The target is the sulfur reduction protein DsrE from the Terrabacteria group.

Target sequence: MKTLTMFLTTTPYAYENTHTAIQLARAALDKGYAVNLFASADGVHNFSRDQNPKGLPHASKEFAELMARGLRVELCGTCLNFRGIGADDFLPGAEPSSMKRLFGLMKLSDVFITLGS

Starting nanobody, numbered sequentially along the chain: QVQLVESGGGLVQAGGSLRLSCAASGSISSIYEIGWYRQAPGKQREVVATSVGPDLFLYADSVKGRFTISRDNDKNTVDLQMNNLKPEDTADYYCRARDTSGEYPPADYWGQGTQVTVSS

The two are predicted to dock like this:
Amino acid sequence: MKTLTMFLTTTPYAYENTHTAIQLARAALDKGYAVNLFASADGVHNFSRDQNPKGLPHASKEFAELMARGLRVELCGTCLNFRGIGADDFLPGAEPSSMKRLFGLMKLSDVFITLGS
Amino acid sequence: QVQLVESGGGLVQAGGSLRLSCAASGSISSIYEIGWYRQAPGKQREVVATSVGPDLFLYADSVKGRFTISRDNDKNTVDLQMNNLKPEDTADYYCRARDTSGEYPPADYWGQGTQVTVSS
């Protein structure tokens, strides 16, 4: 089984990176990849609960559907802490994580893609 | 390969305090997250407080300021000090650890749980 890991650092609704991450994750899952997404910096906001994006595709809903299909989501714990985001303020199934874990994902992955500013 | 044993649950009146302890054994040096989750009857399991590193602690909003998680790597324990307890804190409390040796999926370990009941 091949593994794709995406490193997402940009907020939803202000950048195209969220849409790119969603489409890459969907395509990779369709091909039978193990798919990881590590969110850091402002990228953690893609996974906040209760988003209301009037007139735009709903990022957290799309990610929730992909997570039900096996997308694994890890959020930089330091980035959550700096932003005052509590352990229960993001989508169920997303897990707080660390830079040590990100380095492990980089070593493990067949494909590693950065989606940042 | 990692075993987790919870203790310290019980019955307590609202406004009281309780200290939960999770003793970990086995290959725990690579654990990057260890923390406390809870499940009330008829509800989904939810995070309470977790340690994502030796100095990084995250809390659910409902417990911030009331609960304190502490981690002692020498004793291989993770404790949850629960103060100013409320009836809505009534749940089974579970210790959880995730091994982050870079493997996919990471190994995920749960304890058997300890019951906390807060009477009004």
């Amino acid at each position: 089984m091949k593994t794709l890991t995406m490193f997402l650092t940009t907020t939803p609704y202000a950048y195209e990176n969220t849409h790119t991450a969603i489409q890459l994750a969907r395509a990779a899952l369709d091909k039978g990849y193990a798919v990881n997404l590590f969110a850091s910096a402002d990228g953690v906001h893609n996974f906040s609960r209760d988003q209301n994006p009037k007139g735009l595709p709903h990022a957290s809903k799309e990610f929730a559907e992909l997570m039900a299909r096996g997308l694994r989501v890890e959020l930089c714990g330091t980035c959550l802490n700096f932003r005052g985001i509590g352990a229960d303020d993001f989508l169920p199934g997303a897990e707080p994580s660390s830079m040590k874990r990100l380095f492990g994902l980089m070593k493990l992955s067949d494909v590693f893609i950065t989606l940042g500013s | 390969q990692v075993q987790l044993v919870e203790s310290g649950g019980g019955l307590v009146q609202a406004g009281g305090s309780l200290r939960l302890s999770c003793a970990a054994s086995g290959s725990i040096s690579s654990i990057y997250e260890i923390g406390w989750y809870r499940q009330a009857p008829g509800k989904q399991r939810e995070v309470v407080a977790t340690s994502v590193g030796p100095d990084l602690f995250l809390y659910a909003d409902s417990v911030k300021g009331r609960f304190t998680i502490s981690r002692d790597n020498d004793k291989n324990t993770v404790d949850l000090q629960m103060n100013n307890l409320k009836p809505e804190d009534t749940a089974d409390y579970y210790c959880r650890a995730r091994d982050t040796s870079g493997e996919y999926p990471p190994a995920d370990y749960w304890g058997q749980g300890t019951q906390v009941t807060v009477s009004s």

All structures, and the effects of all mutations, come from computational prediction and not from measurement.

The first design changes nanobody Tyr32 to His, Leu58 to Pro and Glu103 to Asp, and ranks far worse than the start. The original residues contact target Ser97, the Asn81/Ala87/Pro96 patch and Arg101, respectively. The mutant cannot be placed reliably on the target, so no single lost contact can be blamed.

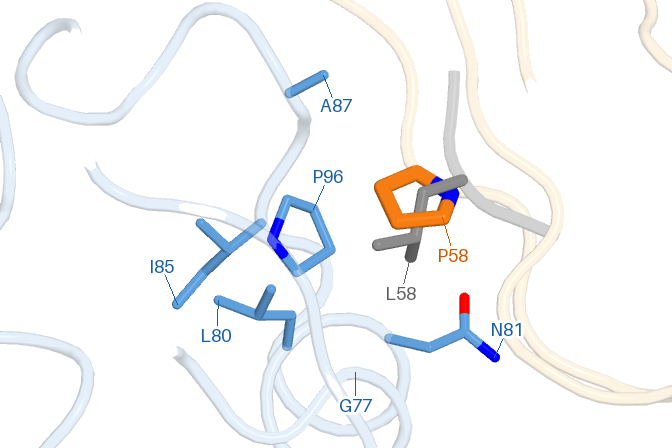
Leu58 to Pro near target Asn81, Ala87 and Pro96, with the old side chain gray, the new one orange and target residues blue. Throughout, dashed lines are the polar contacts of just the one model drawn; the discussion ignores those that don't recur across predictions.

Mutating Val52 to Ile and Leu56 to Phe, both in CDR2, is predicted to destabilize the complex. Ile52 keeps target Pro96 but trades Ser97 for Gly77, while Phe56 leaves Gly77 and reaches Phe82. Although the backbone of nanobody Phe57 gains a hydrogen bond to target Asn81, the added bulk may fit poorly. The start remains the running best.

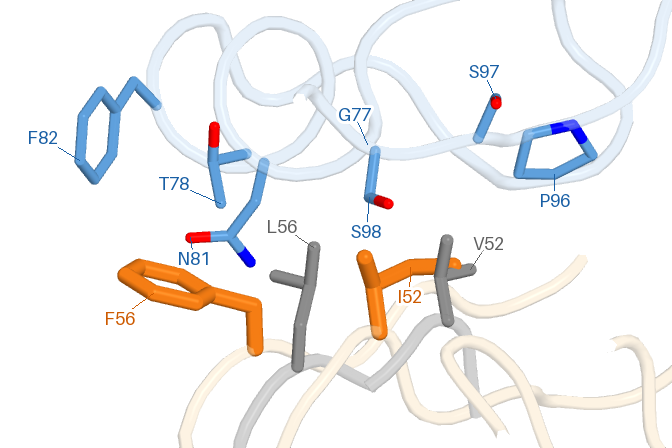
Leu56 to Phe and Val52 to Ile beside target Gly77, Thr78, Asn81, Phe82 and Pro96.

With Tyr104 to Pro in CDR3, predicted affinity is essentially unchanged. The tyrosine lies against target Ala34, Asn36 and Arg72, whereas proline meets Leu108, and nanobody Tyr32 gains a hydrogen bond to target Ser98. The aromatic ring thus seems dispensable, but the mutation is not kept.

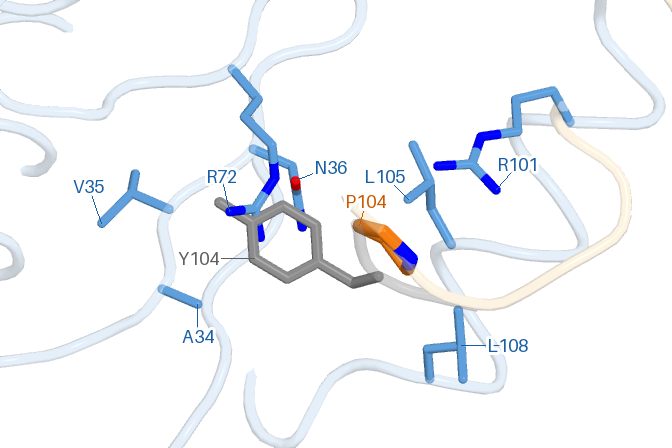
Tyr104 to Pro among target Ala34, Asn36, Arg72 and Leu108.

Combining Glu33 to Thr in CDR1 with Gly102 to Asp in CDR3 greatly increases predicted affinity, and this design becomes the running best. Glu33 sits close to the similarly charged target Glu95, while the neutral threonine only grazes Pro96. Asp102 finds no lasting partner, and nanobody Arg98 loses its hydrogen bond to the target Pro96 backbone. Relief of charge repulsion is the likeliest explanation, though neither mutation is tested alone.

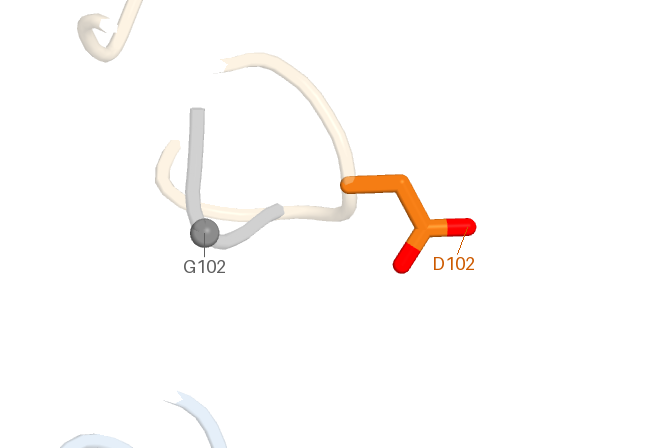
Gly102 to Asp, with the old binder laid onto the new pose and no target residue near enough to draw.

A design with Leu56 to Met and Pro106 to Arg comes out behind the running best in the prediction. Met56 adds target Thr78 to the leucine's contacts with Gly77 and Asn81. Arg106, replacing a marginal contact, forms a salt bridge with target Glu74 but also approaches Arg101, whose positive charge may cancel the benefit.

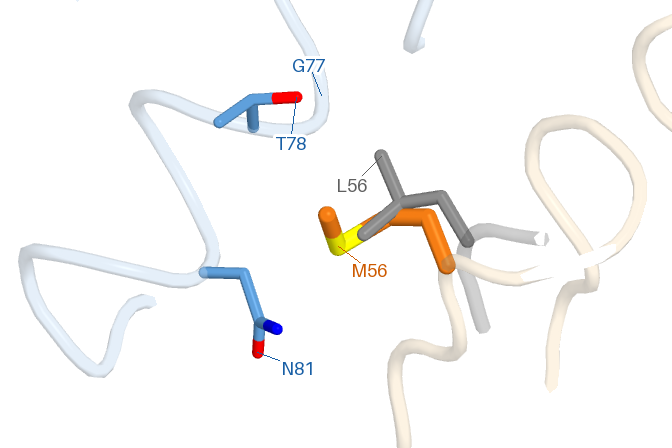
Leu56 to Met beside target Gly77, Thr78 and Asn81.

Changing Val52 to Arg and Tyr59 to Trp in CDR2 ranks far worse, and the predicted binding mode becomes uncertain. In the running best, Val52 rests on target Pro96 and Ser97, and Tyr59 forms a main-chain hydrogen bond with Ala87. A long, charged arginine may not suit the valine's site, but the tryptophan could also be responsible.

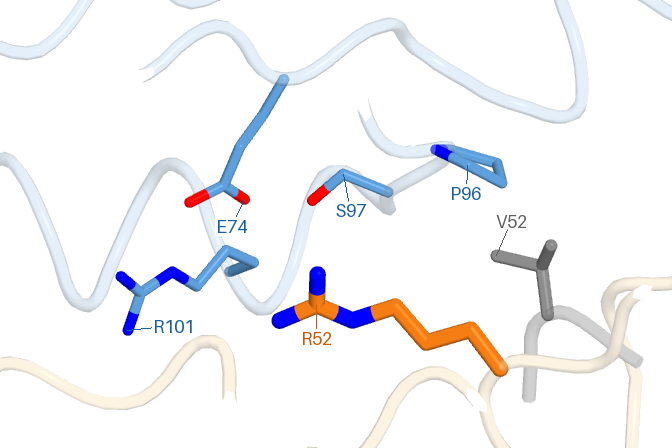
Val52 to Arg near target Glu74, Pro96, Ser97 and Arg101.

The single mutation Leu56 to Thr is predicted to stabilize the complex and joins the running best. Threonine preserves the contacts with target Gly77 and Asn81 and adds a hydrogen bond to Thr78, while nanobody Leu58 now also reaches target Leu80. A short side chain with a hydroxyl appears to suit this polar stretch of helix better than a larger nonpolar one.

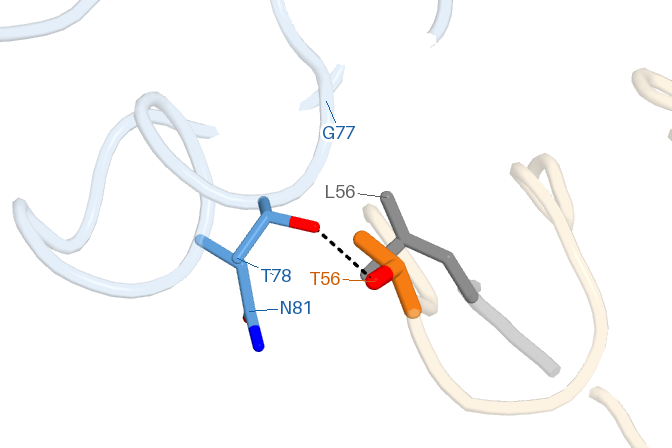
Leu56 to Thr beside target Gly77, Thr78 and Asn81.

When Thr50 to Arg, Arg96 to Glu and Pro106 to Thr are combined, predicted affinity decreases sharply. Arg50 forms a salt bridge with target Glu95 where the threonine only brushes Ala87 and Pro96. However, the charge reversal at nanobody position 96 removes an existing bridge to the same glutamate, and Thr106 gives up the proline's contact with target Arg101. The new ion pair apparently does not make up for these losses.

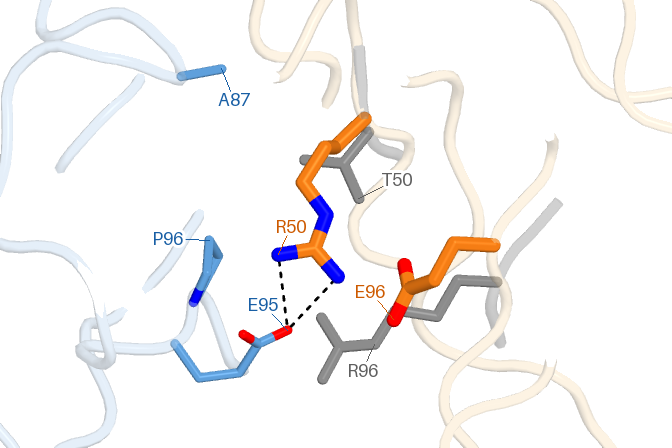
Thr50 to Arg and Arg96 to Glu around target Ala87, Glu95 and Pro96.

Phe57 to Leu together with Asp102 to Tyr leaves the ranking about level and is not carried forward. Either residue at position 57 only skims target Asn81. Tyr102 settles against target Gly104, replacing faint contacts with Arg101 and Leu108, while nanobody Leu58 loses target Asn81. Both mutated positions look peripheral.

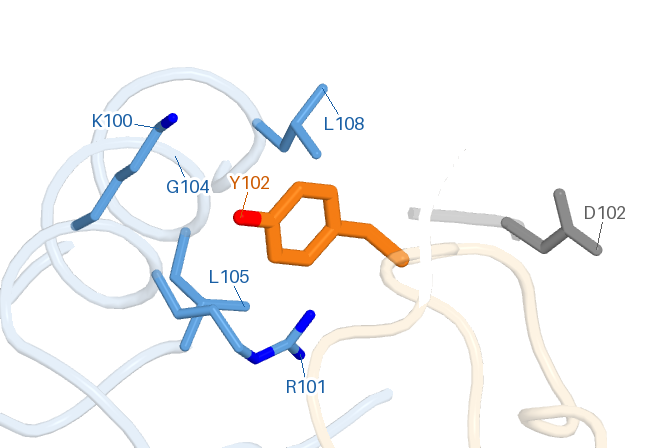
Asp102 to Tyr near target Arg101, Gly104 and Leu108, with the old binder laid onto the new pose.

On its own, Arg98 to Glu in CDR3 is predicted to destabilize the complex. The arginine's salt bridge with target Glu95 gives way to a pairing of like charges, although Glu98 finds a new bridge to target Arg72. Nanobody Thr56 also loses its hydrogen bond to target Thr78. As with Glu33, an acid beside target Glu95 appears unfavorable.

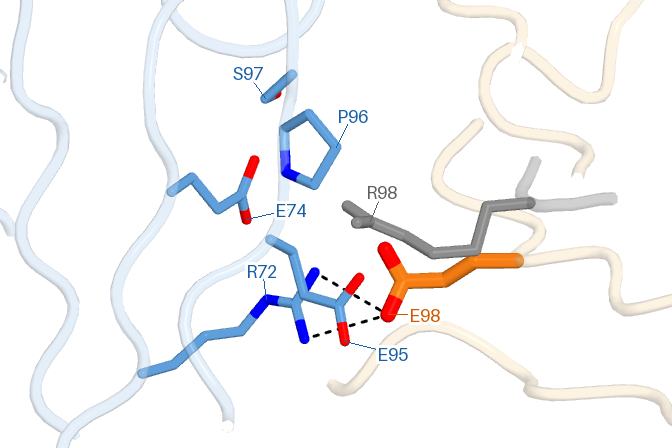
Arg98 to Glu near target Arg72, Glu74 and Glu95.

Pro106 to Ile makes no appreciable difference to predicted affinity, and the proline stays. Both side chains lean on target Arg101, which suggests that this contact does not require the proline ring.

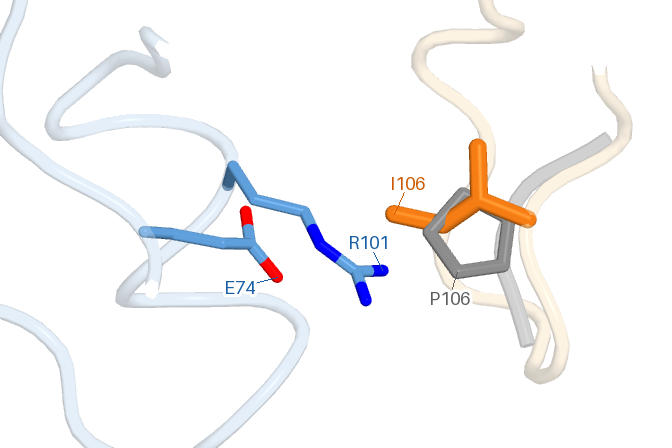
Pro106 to Ile next to target Glu74 and Arg101.

Leu58 to Thr, as a single mutation, comes out far behind in the prediction. Leucine nestles among target Leu80, Asn81, Ala87 and Pro96, but the shorter, more polar threonine loses Leu80 and retains only tenuous contact with the others. The hydrogen bond from nanobody Thr56 to target Thr78 disappears too, and small gains elsewhere do not compensate. Position 58 therefore appears to be a hydrophobic anchor.

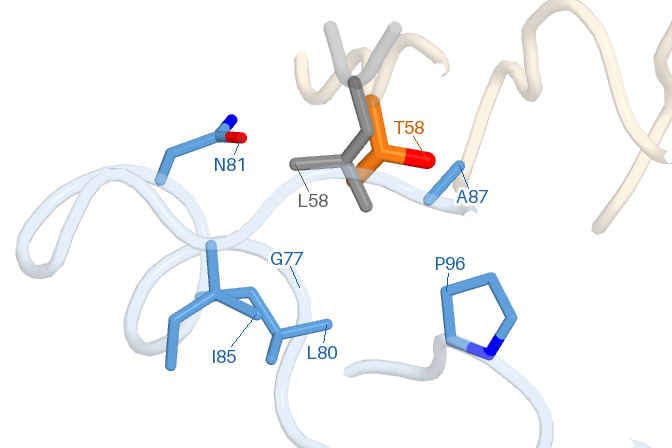
Leu58 to Thr among target Leu80, Asn81, Ala87 and Pro96.

The design carrying Leu58 to Asn and Thr100 to Gln ranks far worse, with the nanobody in a different pose. Asn58 leaves the leucine's patch, touching target Pro92 and hydrogen bonding to Arg49 and the backbones of Ala87 and Phe90. Gln100 keeps little of the threonine's contact with target Arg101. The polar bonds seem a poor substitute for nonpolar packing.

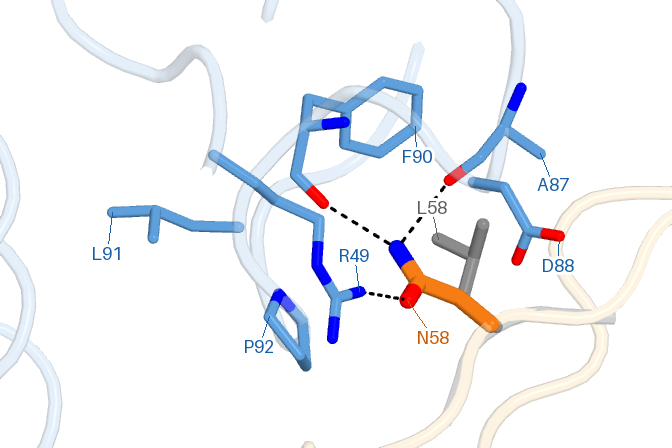
Leu58 to Asn near target Arg49, Ala87, Phe90 and Pro92, with the old binder laid onto the new pose.

Introducing Leu58 to Phe and Asp102 to Phe strongly decreases predicted affinity. Phe58 keeps all the leucine's partners and adds target Gly77, and Phe102 meets target Gly104, yet the hydrogen bond between nanobody Thr56 and target Thr78 is lost. The ring at position 58 may crowd its neighbor, although the contacts do not fully explain so large a drop.

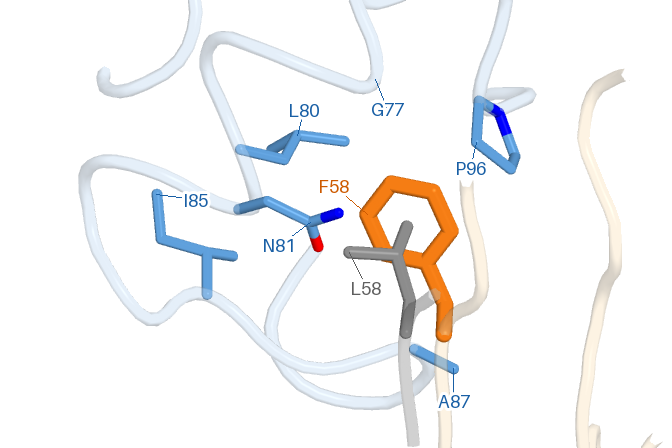
Leu58 to Phe among target Gly77, Leu80, Asn81, Ala87 and Pro96.

Tyr32 to Asn with Leu58 to Met ranks about even with the running best, which is retained. Asn32 turns a slight contact with target Ser98 into a hydrogen bond. Met58 holds target Leu80, Ala87 and Pro96 but not Asn81, which bonds to the nanobody Phe57 backbone. A flexible nonpolar chain seems able to stand in for leucine, though Asn32 could mask a cost.

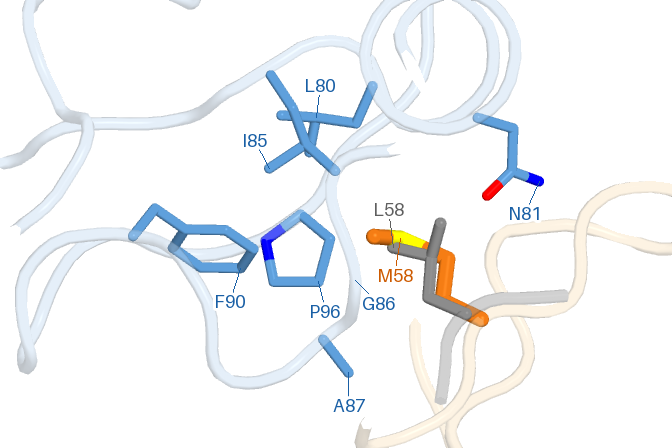
Leu58 to Met among target Leu80, Asn81, Ala87 and Pro96.

Pairing Leu58 to Phe with Tyr104 to Glu comes out behind in the prediction. Phe58 again adds target Gly77, and nanobody Thr56 again loses its bond to target Thr78. Glu104 exchanges the tyrosine's packing for salt bridges with target Arg72 and Arg101 and contact with Leu108. The deficit is smaller than in the previous Phe58 design, so these ion pairs may partly offset the ring.

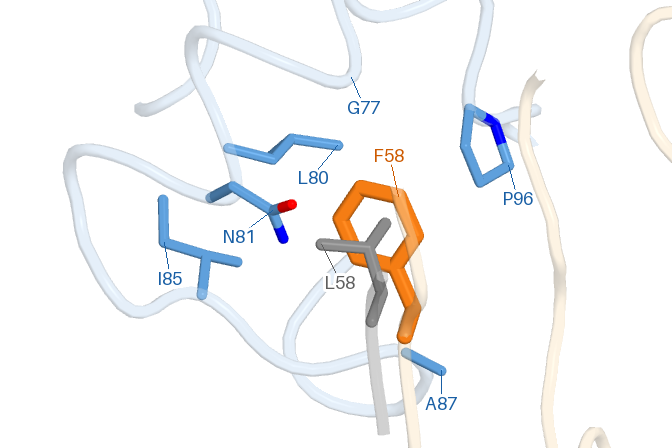
Leu58 to Phe beside target Gly77, Leu80, Asn81 and Pro96.

With Thr100 to Tyr, Asp102 to Gly and Tyr104 to Glu, predicted affinity increases, and all three mutations enter the running best. Tyr100 extends the threonine's contact with target Arg101 to Glu74, while Glu104 again bridges target Arg72 and Arg101. Nanobody Ile31 gains target Lys100 and Arg101, and Val52 gains Ser98. The restored Gly102 has no steady partner, so the improvement probably comes from positions 100 and 104, in unknown shares.

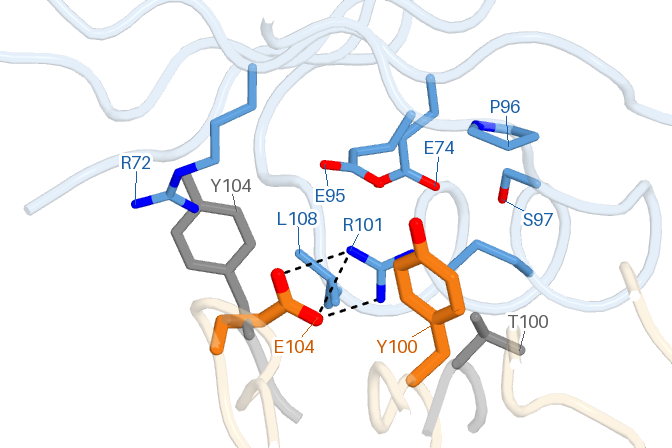
Tyr104 to Glu and Thr100 to Tyr near target Arg72, Glu74, Arg101 and Leu108.

Mutating Leu58 to Tyr, Tyr100 to Trp and Glu104 to Leu ranks far worse and yields no dependable model of the complex. The design puts a larger ring at the anchor, enlarges the residue against target Glu74 and Arg101, and removes the charge that pairs with Arg72 and Arg101. Any of these could contribute.

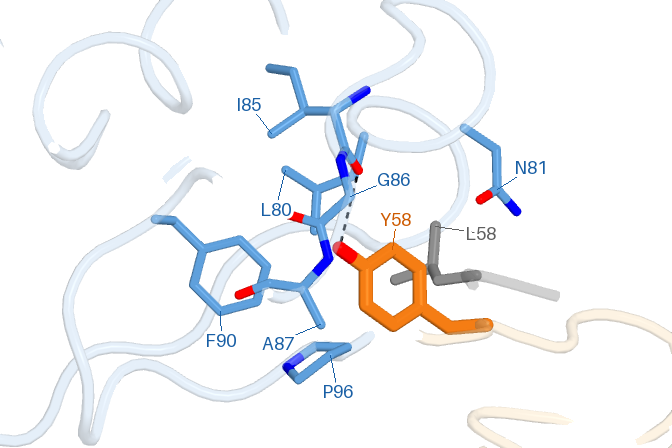
Leu58 to Tyr near target Leu80, Asn81, Ala87 and Pro96.

The combination of Ile31 to Phe, Leu58 to Gln and Glu104 to Tyr is predicted to destabilize the complex severely. Phe31 keeps target Lys100 but loses Arg101. Gln58 hydrogen bonds to target Asn81 and the Ile85 backbone but no longer reaches Pro96. Tyr104 lies against target Asn36 and Arg72 without either salt bridge. A more polar anchor and the missing ion pairs plausibly both matter.

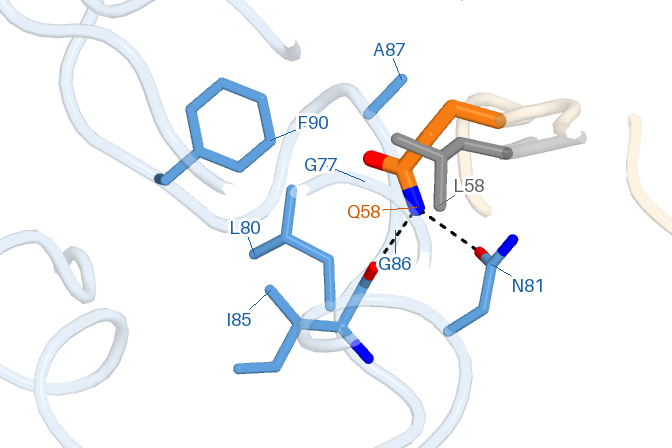
Leu58 to Gln among target Leu80, Asn81, Ile85 and Ala87.

The best design overall carries Glu33 to Thr, Leu56 to Thr, Thr100 to Tyr and Tyr104 to Glu. It ranks far better than the start, and its interface is predicted with confidence.

Final sequence: QVQLVESGGGLVQAGGSLRLSCAASGSISSIYTIGWYRQAPGKQREVVATSVGPDTFLYADSVKGRFTISRDNDKNTVDLQMNNLKPEDTADYYCRARDYSGEEPPADYWGQGTQVTVSS

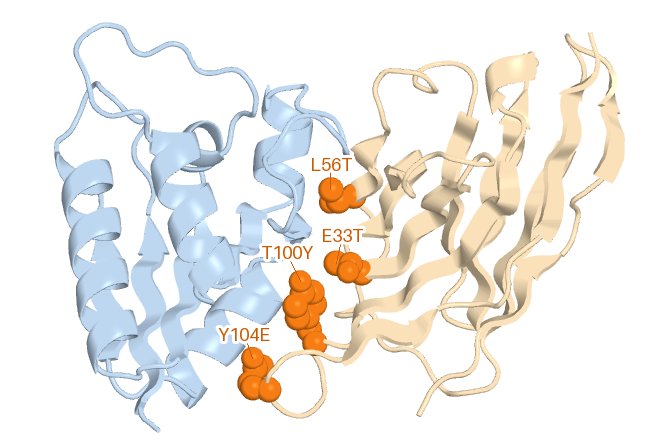
The final complex, with the target pale blue, the nanobody pale orange and side chains that differ from the start as orange spheres.

In CDR2, the predictions favor a medium-sized aliphatic residue at position 58 against target Leu80, Asn81, Ala87 and Pro96. Leucine serves best, methionine appears tolerated, and every design with a polar residue, an aromatic residue or proline there ranks worse. Compact neighbors are also favored: Thr56, bonding to target Thr78, and Val52, against Pro96, Ser97 and Ser98. Nanobody Val47 and residues 59 to 61 hold target Ala87 and Asp88, partly through the backbone, though their contributions are not isolated.

Elsewhere, the predictions favor matching the local charge. Target Glu95 calls for nanobody Arg96 and Arg98, with a neutral residue at position 33. Target Arg72 and Arg101 are best met by Glu104 together with Tyr100, while nanobody positions 57, 102 and 106 seem to offer little. The features to avoid are acids near target Glu95, positive charge beside Arg101, extra bulk at nanobody positions 52 and 56, and polar bonds gained at the expense of the Leu58 anchor.